# Reshaping a nanobody's interface with a DUF1905 protein

The target was a DUF1905 domain-containing protein from Campylobacterota, possibly just one domain of it, and the binder was a 126-residue nanobody. All structures and binding outcomes here came from computational prediction, not from measurement.

Target: MCNTIQKSYKFKSVLIQPNGWVFAPLPSSLKIEAVHPFGRTPIVATIDNNSWNTSIWTQKDGQSMIAIPKKIRGSLCKGDTVKIKFIFDHDRFV

Starting nanobody: QVQLQESGGGLVAAGGSLRLSCAASGNISIFMVMGWYRQAPGKERELVASIFSNGRTDYADSVKGRFTISRDNAKNTVYLAMASLKPEDTAVYYCAALRLLDDDDYYSKDGYIVYWGQGTQVTVSS

Predicted complex (target, then binder):
Amino acid sequence: MCNTIQKSYKFKSVLIQPNGWVFAPLPSSLKIEAVHPFGRTPIVATIDNNSWNTSIWTQKDGQSMIAIPKKIRGSLCKGDTVKIKFIFDHDRFV
Amino acid sequence: QVQLQESGGGLVAAGGSLRLSCAASGNISIFMVMGWYRQAPGKERELVASIFSNGRTDYADSVKGRFTISRDNAKNTVYLAMASLKPEDTAVYYCAALRLLDDDDYYSKDGYIVYWGQGTQVTVSS
């Protein structure tokens, strides 16, 4: 039968903090289609073996980003570089 | 549990104005973004306007220049000022707010909670 391998995406990002929340911007080359309100697309993200459920946030201008919670980022803050892996969580698209 | 309550909908003539209010039962500073969606009969729900915690606003192209979203943190209320209304603006308008989870519950949840109001009807007559 079809052996469907779940596609994973990897990128480096410099953390930003535009509104009190810490975010990792996605590369502009990744085009993300919003499927939930407020431009959200469900994913499972991973930094350094720490995985968590979240969403990609896609703004009207097409800029996408991932919020990085305190428990995941630890001492990382605005200006630090992180490597992020994610997969789309299609079960949460509905 | 935060509740959102819309008000200000109704019947208005084309070219008229309305102001929608969305009062939250709690402190709106917990929301990364609040906004307004609308749904006309037979159509998908669409984003009308949103306002982020840092004050940035986004608008659907169809309402740019006519609608203004704003908030009053002291009153825990978000507003949608609608001017130059057209029959195409006829819809049920829903207030929505999104809270990011950044605390101890993080690993067991979807990473966010979306709150919705019950909706308020806006009808624009010619």
């Amino acid at each position: 039968m079809c052996n469907t391998i779940q596609k994973s995406y990897k990128f480096k990002s410099v953390l930003i903090q535009p509104n009190g929340w810490v975010f990792a911007p996605l590369p502009s080359s990744l085009k993300i289609e919003a499927v939930h309100p407020f431009g959200r697309t469900p994913i499972v993200a991973t930094i350094d073996n720490n995985s968590w459920n979240t969403s990609i946030w896609t703004q009207k201008d097409g800029q996408s980003m991932i919020a990085i919670p305190k428990k995941i980022r630890g001492s990382l803050c605005k200006g630090d570089t992180v490597k992020i892996k994610f997969i789309f969580d299609h079960d949460r698209f509905v | 549990q935060v509740q959102l309550q819309e008000s200000g909908g109704g019947l208005v003539a084309a070219g008229g104005s309305l102001r929608l209010s969305c009062a939250a039962s709690g402190n709106i500073s917990i929301f990364m973004v609040m906004g307004w969606y609308r749904q006309a009969p037979g159509k998908e729900r669409e984003l009308v306007a949103s306002i982020f915690s840092n004050g940035r606003t986004d608008y659907a192209d169809s309402v740019k220049g006519r609608f203004t979203i704003s908030r009053d943190n002291a009153k825990n209320t978000v507003y949608l000022a609608m001017a130059s209304l057209k029959p195409e603006d006829t819809a049920v308008y829903y207030c929505a707010a999104l809270r990011l989870l950044d605390d101890d519950d993080y690993y067991s949840k979807d990473g966010y909670i979306v709150y919705w109001g019950q909706g308020t009807q806006v009808t624009v007559s010619s």

Numbering runs sequentially along each chain and follows no antibody scheme. The nanobody rested its CDR1 and CDR3 loops on target Trp21, Phe23, Phe38 and Trp57, while framework Tyr37 and Trp116 lay against target Pro37. CDR2 met target Asn19, Gln59 and Lys60, and the long CDR3 reached on to target Trp52 and the helix bearing Lys71 and Ile72.

Every mutation was made in the nanobody, and each variant was built on and compared with the best design so far, called the template.

## CDR3 against the aromatic patch

The first mutation was leucine 100 to valine, and the predicted hold on the target was looser. Leu100 had lain against target Trp21 and Trp57. Valine is shorter and may not have reached those rings, although the variant could not be placed reliably enough to tell.

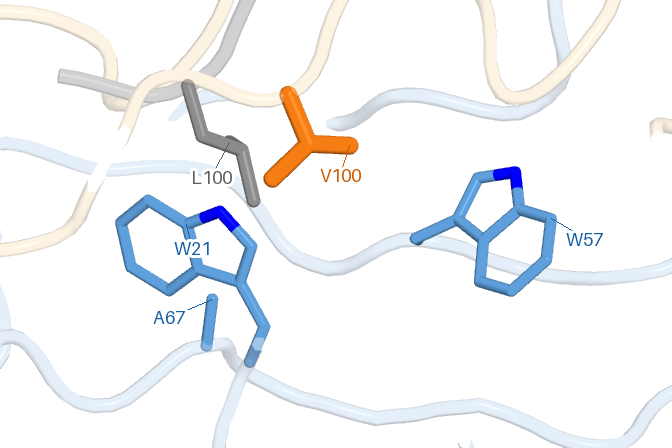
Leucine 100 to valine near target Trp21, Trp57 and Ala67, with the old side chain gray, the new one orange and target residues blue. The close-ups each come from a single predicted structure, whose polar contacts are dashed; the discussion ignores those that don't recur across predictions.

Against the template, the variant with leucine 98 to isoleucine and glycine 111 to lysine was predicted to be the weaker binder. Leu98 had nestled among target Phe38, Arg40 and Trp57, while Gly111 only grazed target Asn53. With no dependable binding geometry, neither the shifted branch point nor the added charge could be singled out.

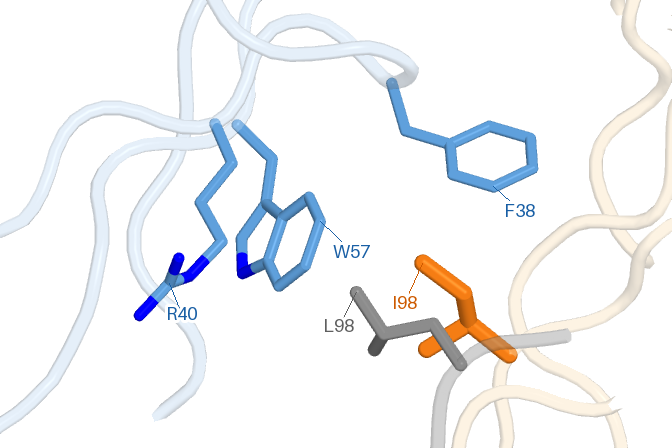
Leucine 98 to isoleucine beside target Phe38, Arg40 and Trp57.

Leucine 98 to phenylalanine, with aspartate 102 to tyrosine, was a predicted setback. The binding mode was again uncertain. A ring might have crowded Leu98's niche, or tyrosine might have suited the edge of target Trp21, Pro69 and Lys70 less well than the small, acidic Asp102.

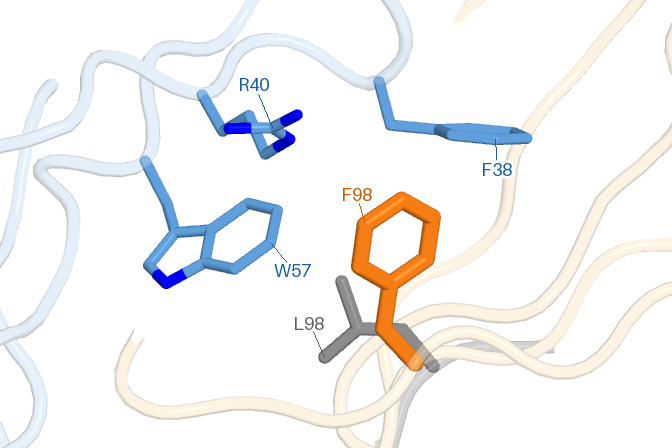
Leucine 98 to phenylalanine among target Phe38, Arg40 and Trp57.

## CDR1, CDR2 and the middle of CDR3

From valine 33 to methionine and serine 53 to asparagine, no real effect on affinity was expected. In CDR2, Asn53 hydrogen-bonded to target Asn19, which serine had only brushed. In CDR1, Met33 kept valine's contact with target Phe38 but lost target Trp57, and binder Tyr37 and Ser50 stopped packing against that phenylalanine. Gains and losses may have cancelled, and the template stayed.

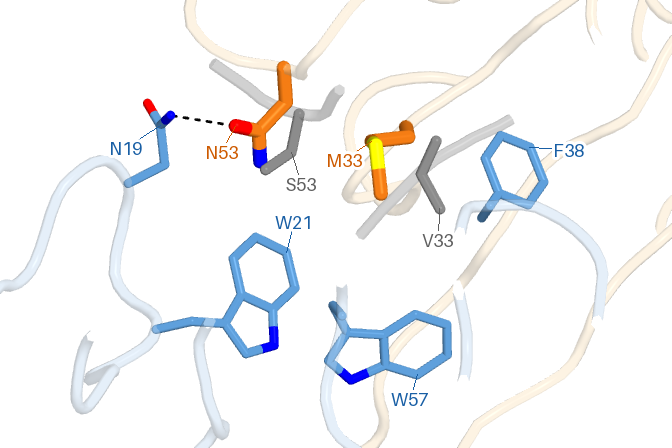
Serine 53 to asparagine and valine 33 to methionine, with target Asn19, Trp21, Phe38 and Trp57.

Tyrosine 107 to leucine and tyrosine 112 to methionine made the nanobody bind no differently in the prediction. Leu107 added target Trp52 and Lys71 to the existing contact with target Ile72. Met112 still lay on target Arg40 and Ser55 but gave up tyrosine's hydrogen bonds to target His36 and Arg40. This looked like another even trade, and neither mutation was kept.

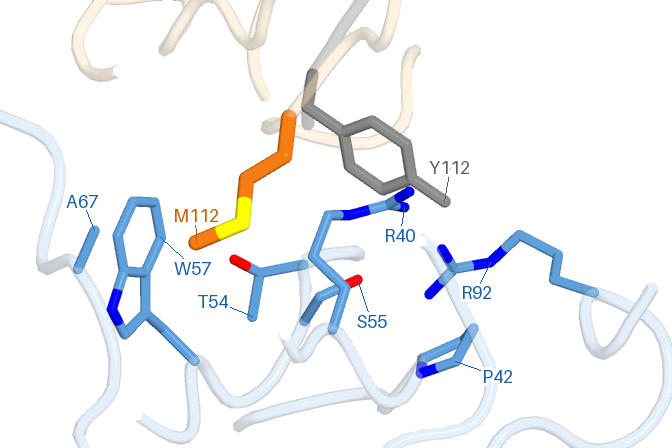
Tyrosine 112 to methionine near target Arg40, Ser55 and Trp57.

Serine 53 to asparagine was next paired with aspartate 104 to isoleucine, and the modelled hold was tighter. The contacts did not explain it: Asn53 only skimmed target Asn19, and Ile104 in CDR3 exchanged a salt bridge with target Lys71 for a glancing touch. Both mutations entered the template.

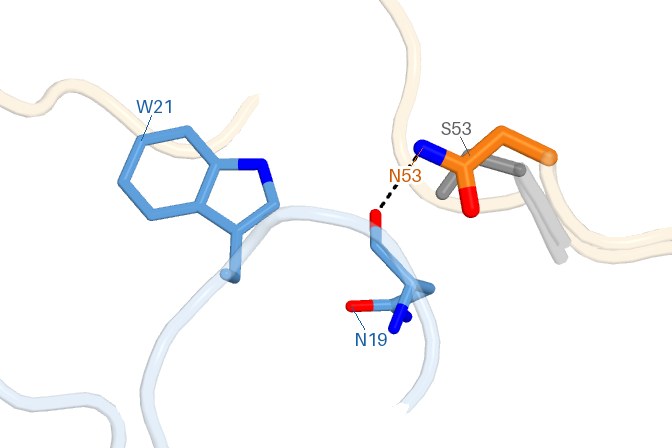
Serine 53 to asparagine beside target Asn19 and Trp21.

Relative to this template, the variant with glycine 35 to proline and asparagine 53 to arginine was computed to be a much weaker binder. Both original residues had only marginal contacts, with target Phe38 and Asn19 respectively, and no trustworthy complex emerged. Proline might have distorted the strand leaving CDR1, but the bulky arginine could also have contributed.

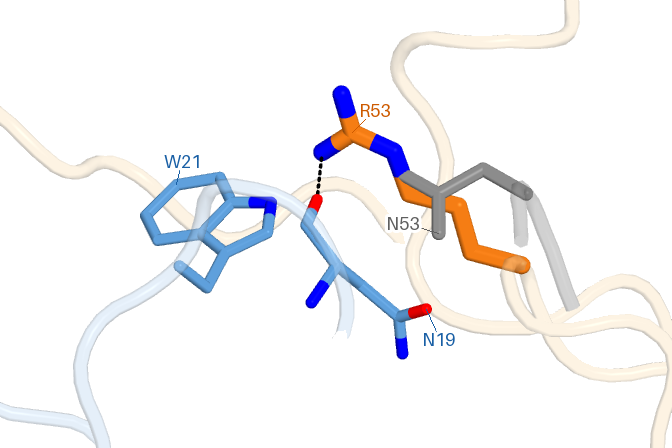
Asparagine 53 to arginine near target Asn19 and Trp21.

Tyrosine 107 to leucine, together with lysine 109 to arginine, was a predicted improvement. Tyr107 had no stable contact in this template, whereas the backbone of Leu107 hydrogen-bonded to target Asn53. Arg109 lost lysine's backbone bond to that residue, but binder Tyr106 gained one and settled against target Pro69. The loop seemed to have found a better alignment with the target's strand, and both mutations were carried forward.

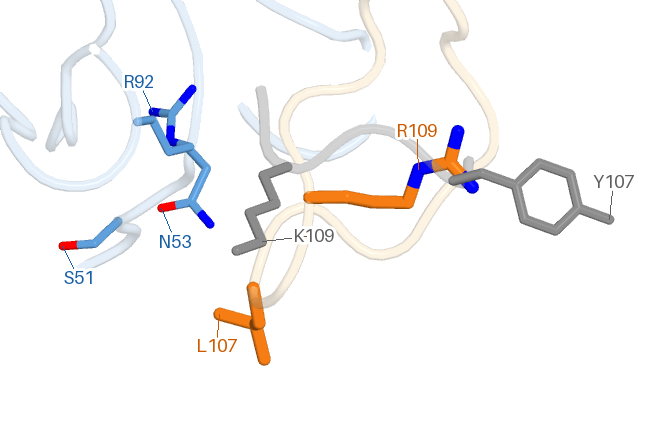
Lysine 109 to arginine and tyrosine 107 to leucine, with target Ser51, Asn53 and Arg92.

## Around target Trp21, Phe38 and Thr54

The predicted effect of leucine 100 to isoleucine plus valine 114 to isoleucine was detrimental. Ile100 added packing on target Phe23 and Ala67 and a backbone bond to target Trp21, and Ile114 reached target Pro37. However, binder Tyr106 lost its backbone pairing with target Asn53, and binder Asp110 left target Thr54. Local gains may have come at the expense of the loop's overall fit.

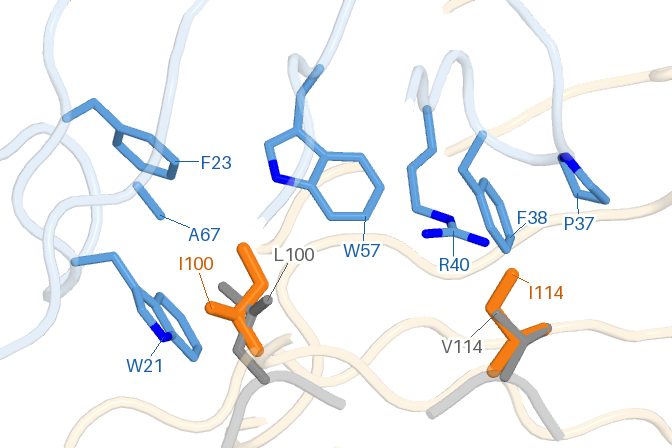
Leucine 100 and valine 114, each to isoleucine, with target Trp21, Phe23, Pro37, Phe38 and Trp57.

Valine 33 to glutamine and arginine 56 to serine made the nanobody bind worse in the model. The polar Gln33 kept target Phe38 but lost target Trp57, and the short Ser56 in CDR2 dropped arginine's hydrogen bond to target Gln59. Binder Leu98 also slipped off target Arg40 and Trp57. These losses apparently outweighed new contacts elsewhere in CDR3.

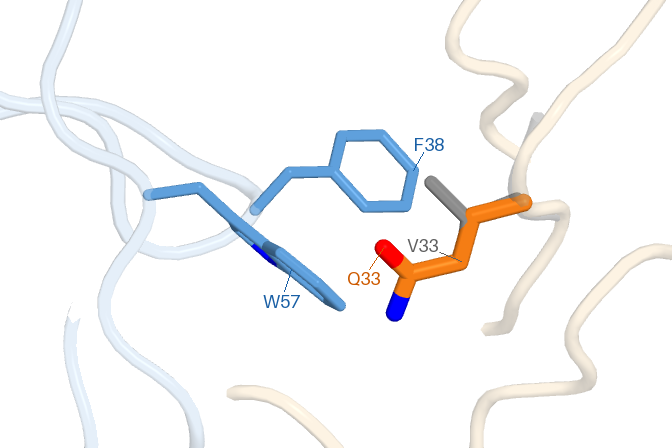
Valine 33 to glutamine beside target Phe38 and Trp57.

With leucine 100 to proline and aspartate 102 to glycine, the predicted hold was far looser. The pair removed leucine's cover over target Trp21 and Trp57, along with an aspartate that by then hydrogen-bonded to the backbone of target Lys70. Both residues also alter backbone flexibility and could have reshaped CDR3, though the variant's position remained unresolved.

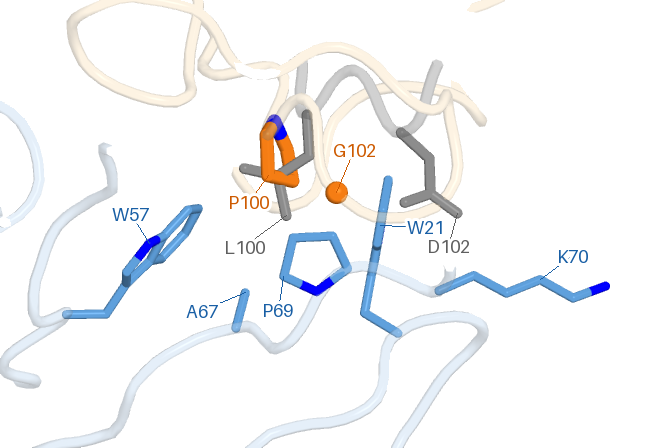
Aspartate 102 to glycine and leucine 100 to proline, with target Trp21, Trp57, Pro69 and Lys70.

Compared with the template, the glycine 111 to proline variant was expected to be the stronger binder. Glycine had made no lasting contact, while proline's ring rested on target Thr54. Binder Asp110 gained a hydrogen bond to target Ser55 and binder Leu100 reached target Ala67, although CDR1 and CDR2 gave up some packing. Proline may have both filled a gap and steadied the loop, and this variant became the template.

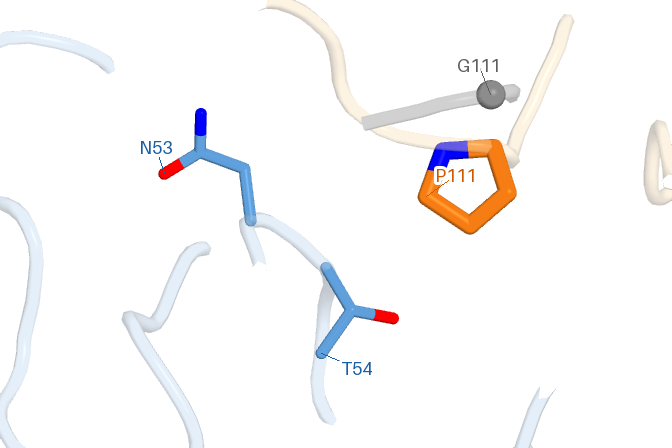
Glycine 111 to proline next to target Asn53 and Thr54.

Leucine 98 to glutamine was a large predicted setback. Leucine had bridged target Phe38 and Trp57, whereas glutamine touched target Phe38 and Arg40 and left the tryptophan. Since this mutation came alone, it suggested that a polar amide was a poor substitute for leucine between these rings.

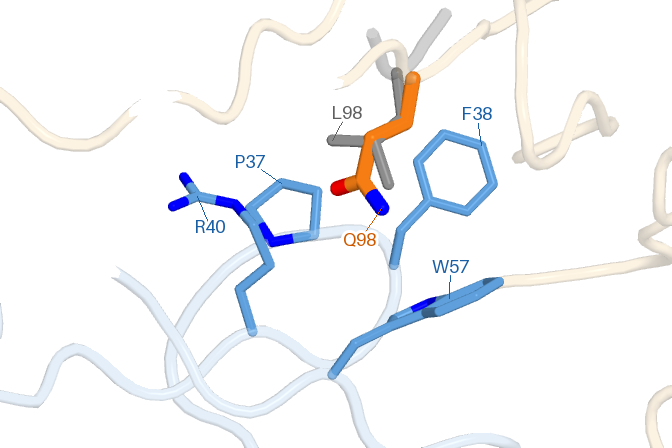
Leucine 98 to glutamine among target Pro37, Phe38, Arg40 and Trp57.

The computed effect on affinity of leucine 101 to isoleucine and aspartate 110 to arginine was strongly detrimental. Leu101 had hardly met target Trp21, but Asp110 had hydrogen-bonded to target Ser55 and formed a salt bridge with target Arg92. Repulsion between arginines was a plausible cause, though the mutations were not separated and the complex could not be modelled with confidence.

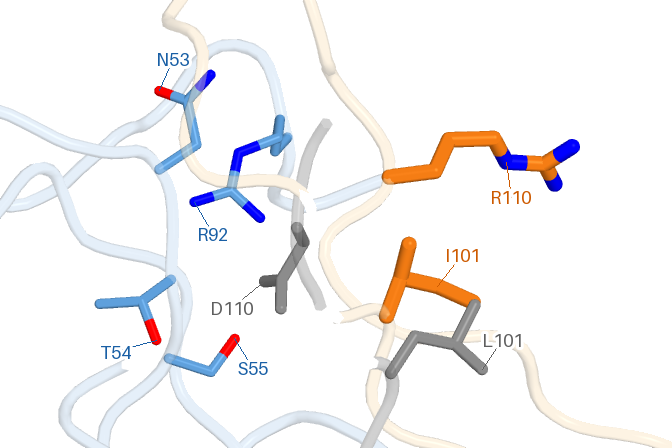
Aspartate 110 to arginine and leucine 101 to isoleucine, with target Asn53, Thr54, Ser55 and Arg92.

Leucine 100 to proline, this time alone, made the nanobody bind far worse in the prediction. Leucine had spanned target Trp21, Phe23 and Ala67, and proline retained only the tryptophan. Binder Phe52 and Asp58 also came away from target Trp57 and Lys60, hinting that the disturbance had spread to CDR2.

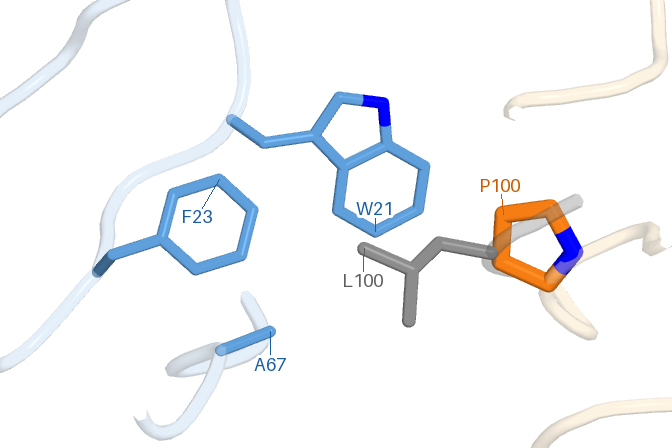
Leucine 100 to proline facing target Trp21, Phe23 and Ala67.

After leucine 100 to methionine and proline 111 to isoleucine, the modelled hold was looser. Met100 kept target Trp21 and Phe23 but missed target Ala67. Ile111 touched target Trp21 as well as Thr54, while binder Leu98 shifted from target Trp57 to Arg40. A poorer fit at 100 or a less constrained backbone at 111 could have been responsible.

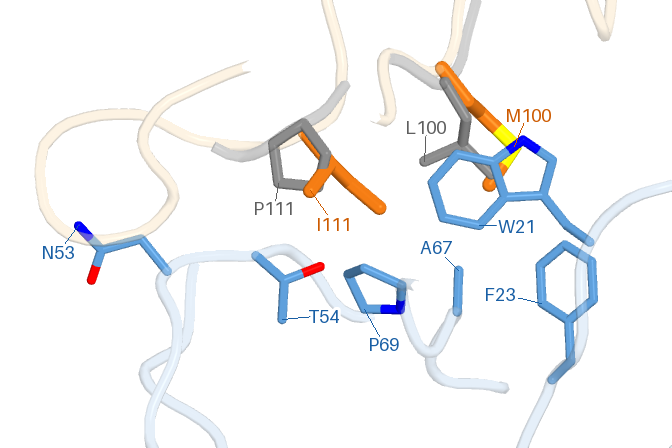
Proline 111 to isoleucine and leucine 100 to methionine, with target Trp21, Phe23, Thr54 and Ala67.

## CDR3 along the strand from target Trp52 to Trp57

Versus the template, the variant with tyrosine 106 to aspartate and tyrosine 112 to phenylalanine was predicted to be the stronger binder. Phe112 stayed on target Arg40 and Ser55 and also reached target Trp57, and binder Leu100 gained a backbone bond to target Trp21. Asp106 held no persistent contact, surrendering tyrosine's packing on target Trp52 and Pro69 and its backbone bonds to target Asn53. Closer aromatic packing may have compensated, but credit could not be divided. Both mutations joined the template.

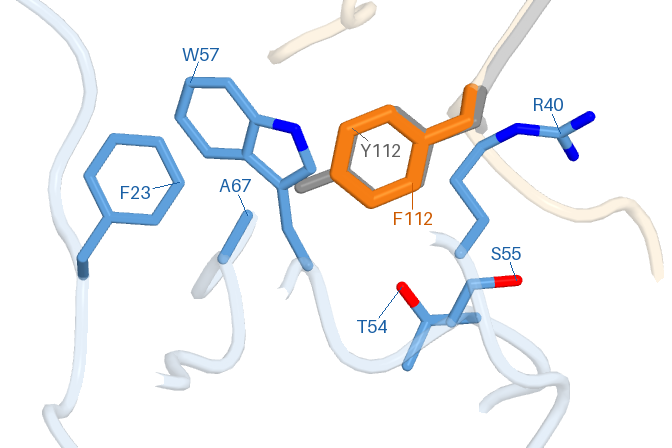
Tyrosine 112 to phenylalanine near target Arg40, Ser55 and Trp57.

Leucine 100 to threonine with leucine 107 to proline was a major setback in the model. The small, polar Thr100 touched only target Trp21, losing target Phe23 and Ala67. Pro107 kept target Trp52 and the backbone pairing with target Asn53, but no longer reached target Lys71 or Ile72. Hydrophobic packing thus thinned at both sites, probably by more than new polar contacts could repay.

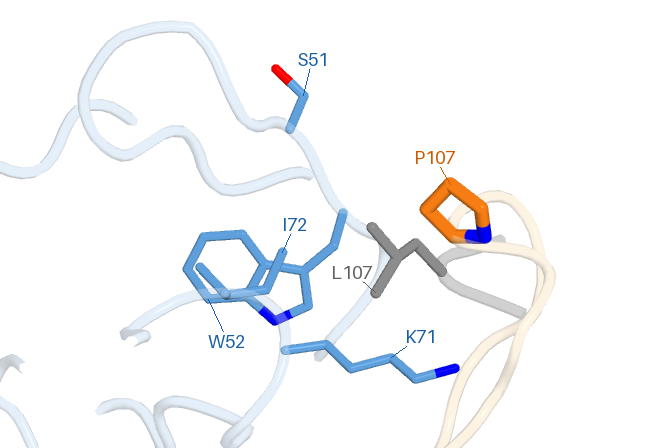
Leucine 107 to proline beside target Trp52, Lys71 and Ile72.

For leucine 107 to tyrosine and aspartate 110 to histidine, the expected effect on affinity was sharply detrimental. Tyr107 lost leucine's contact with target Lys71. His110 hydrogen-bonded to target Thr54 and Ser55 but lacked the salt bridge with target Arg92. Binder Leu98 and Phe112 both lifted off target Trp57, suggesting that the loop had shifted.

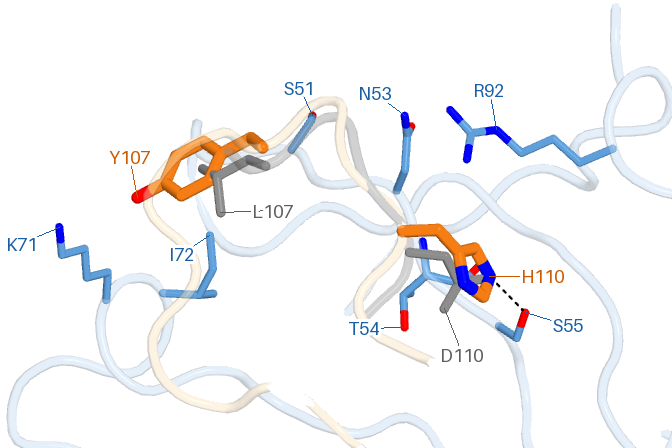
Leucine 107 to tyrosine and aspartate 110 to histidine, with target Thr54, Ser55, Lys71, Ile72 and Arg92.

## The interface as a whole

The best design overall was the template that gained Asp106 and Phe112, and it also carried Asn53, Ile104, Leu107, Arg109 and Pro111. Its interface was modelled with confidence, and it was predicted to bind far better than the starting nanobody.

Final nanobody: QVQLQESGGGLVAAGGSLRLSCAASGNISIFMVMGWYRQAPGKERELVASIFNNGRTDYADSVKGRFTISRDNAKNTVYLAMASLKPEDTAVYYCAALRLLDDIDDLSRDPFIVYWGQGTQVTVSS

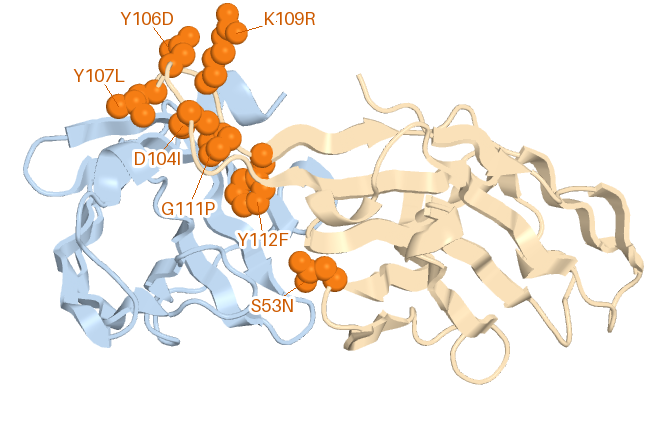
The final complex, with the target pale blue, the nanobody pale orange and side chains that differ from the start as orange spheres.

The predictions favored hydrophobic cover for the target's aromatic patch. Binder Leu98 bridged target Phe38 and Trp57, and binder Leu100 covered target Trp21, Phe23 and Ala67. No variant replacing either leucine matched its template. Binder Val33, Tyr37 and Phe112 completed this surface.

Farther along CDR3, the predictions favored proline at 111 against target Thr54, the only gain traced to a single mutation. Evidence from paired mutations also pointed to leucine at 107, between target Trp52 and Ile72, and to acidic residues at 102 and 110, which ended up facing target Arg73 and Arg92.

The mutations to avoid, by these predictions, were a polar side chain at 98, a shorter one or proline at 100 and, less certainly, the loss of negative charge at 110. Extra contacts at a mutated site were no guarantee of a predicted gain, which seemed to depend on how the whole CDR3 loop sat.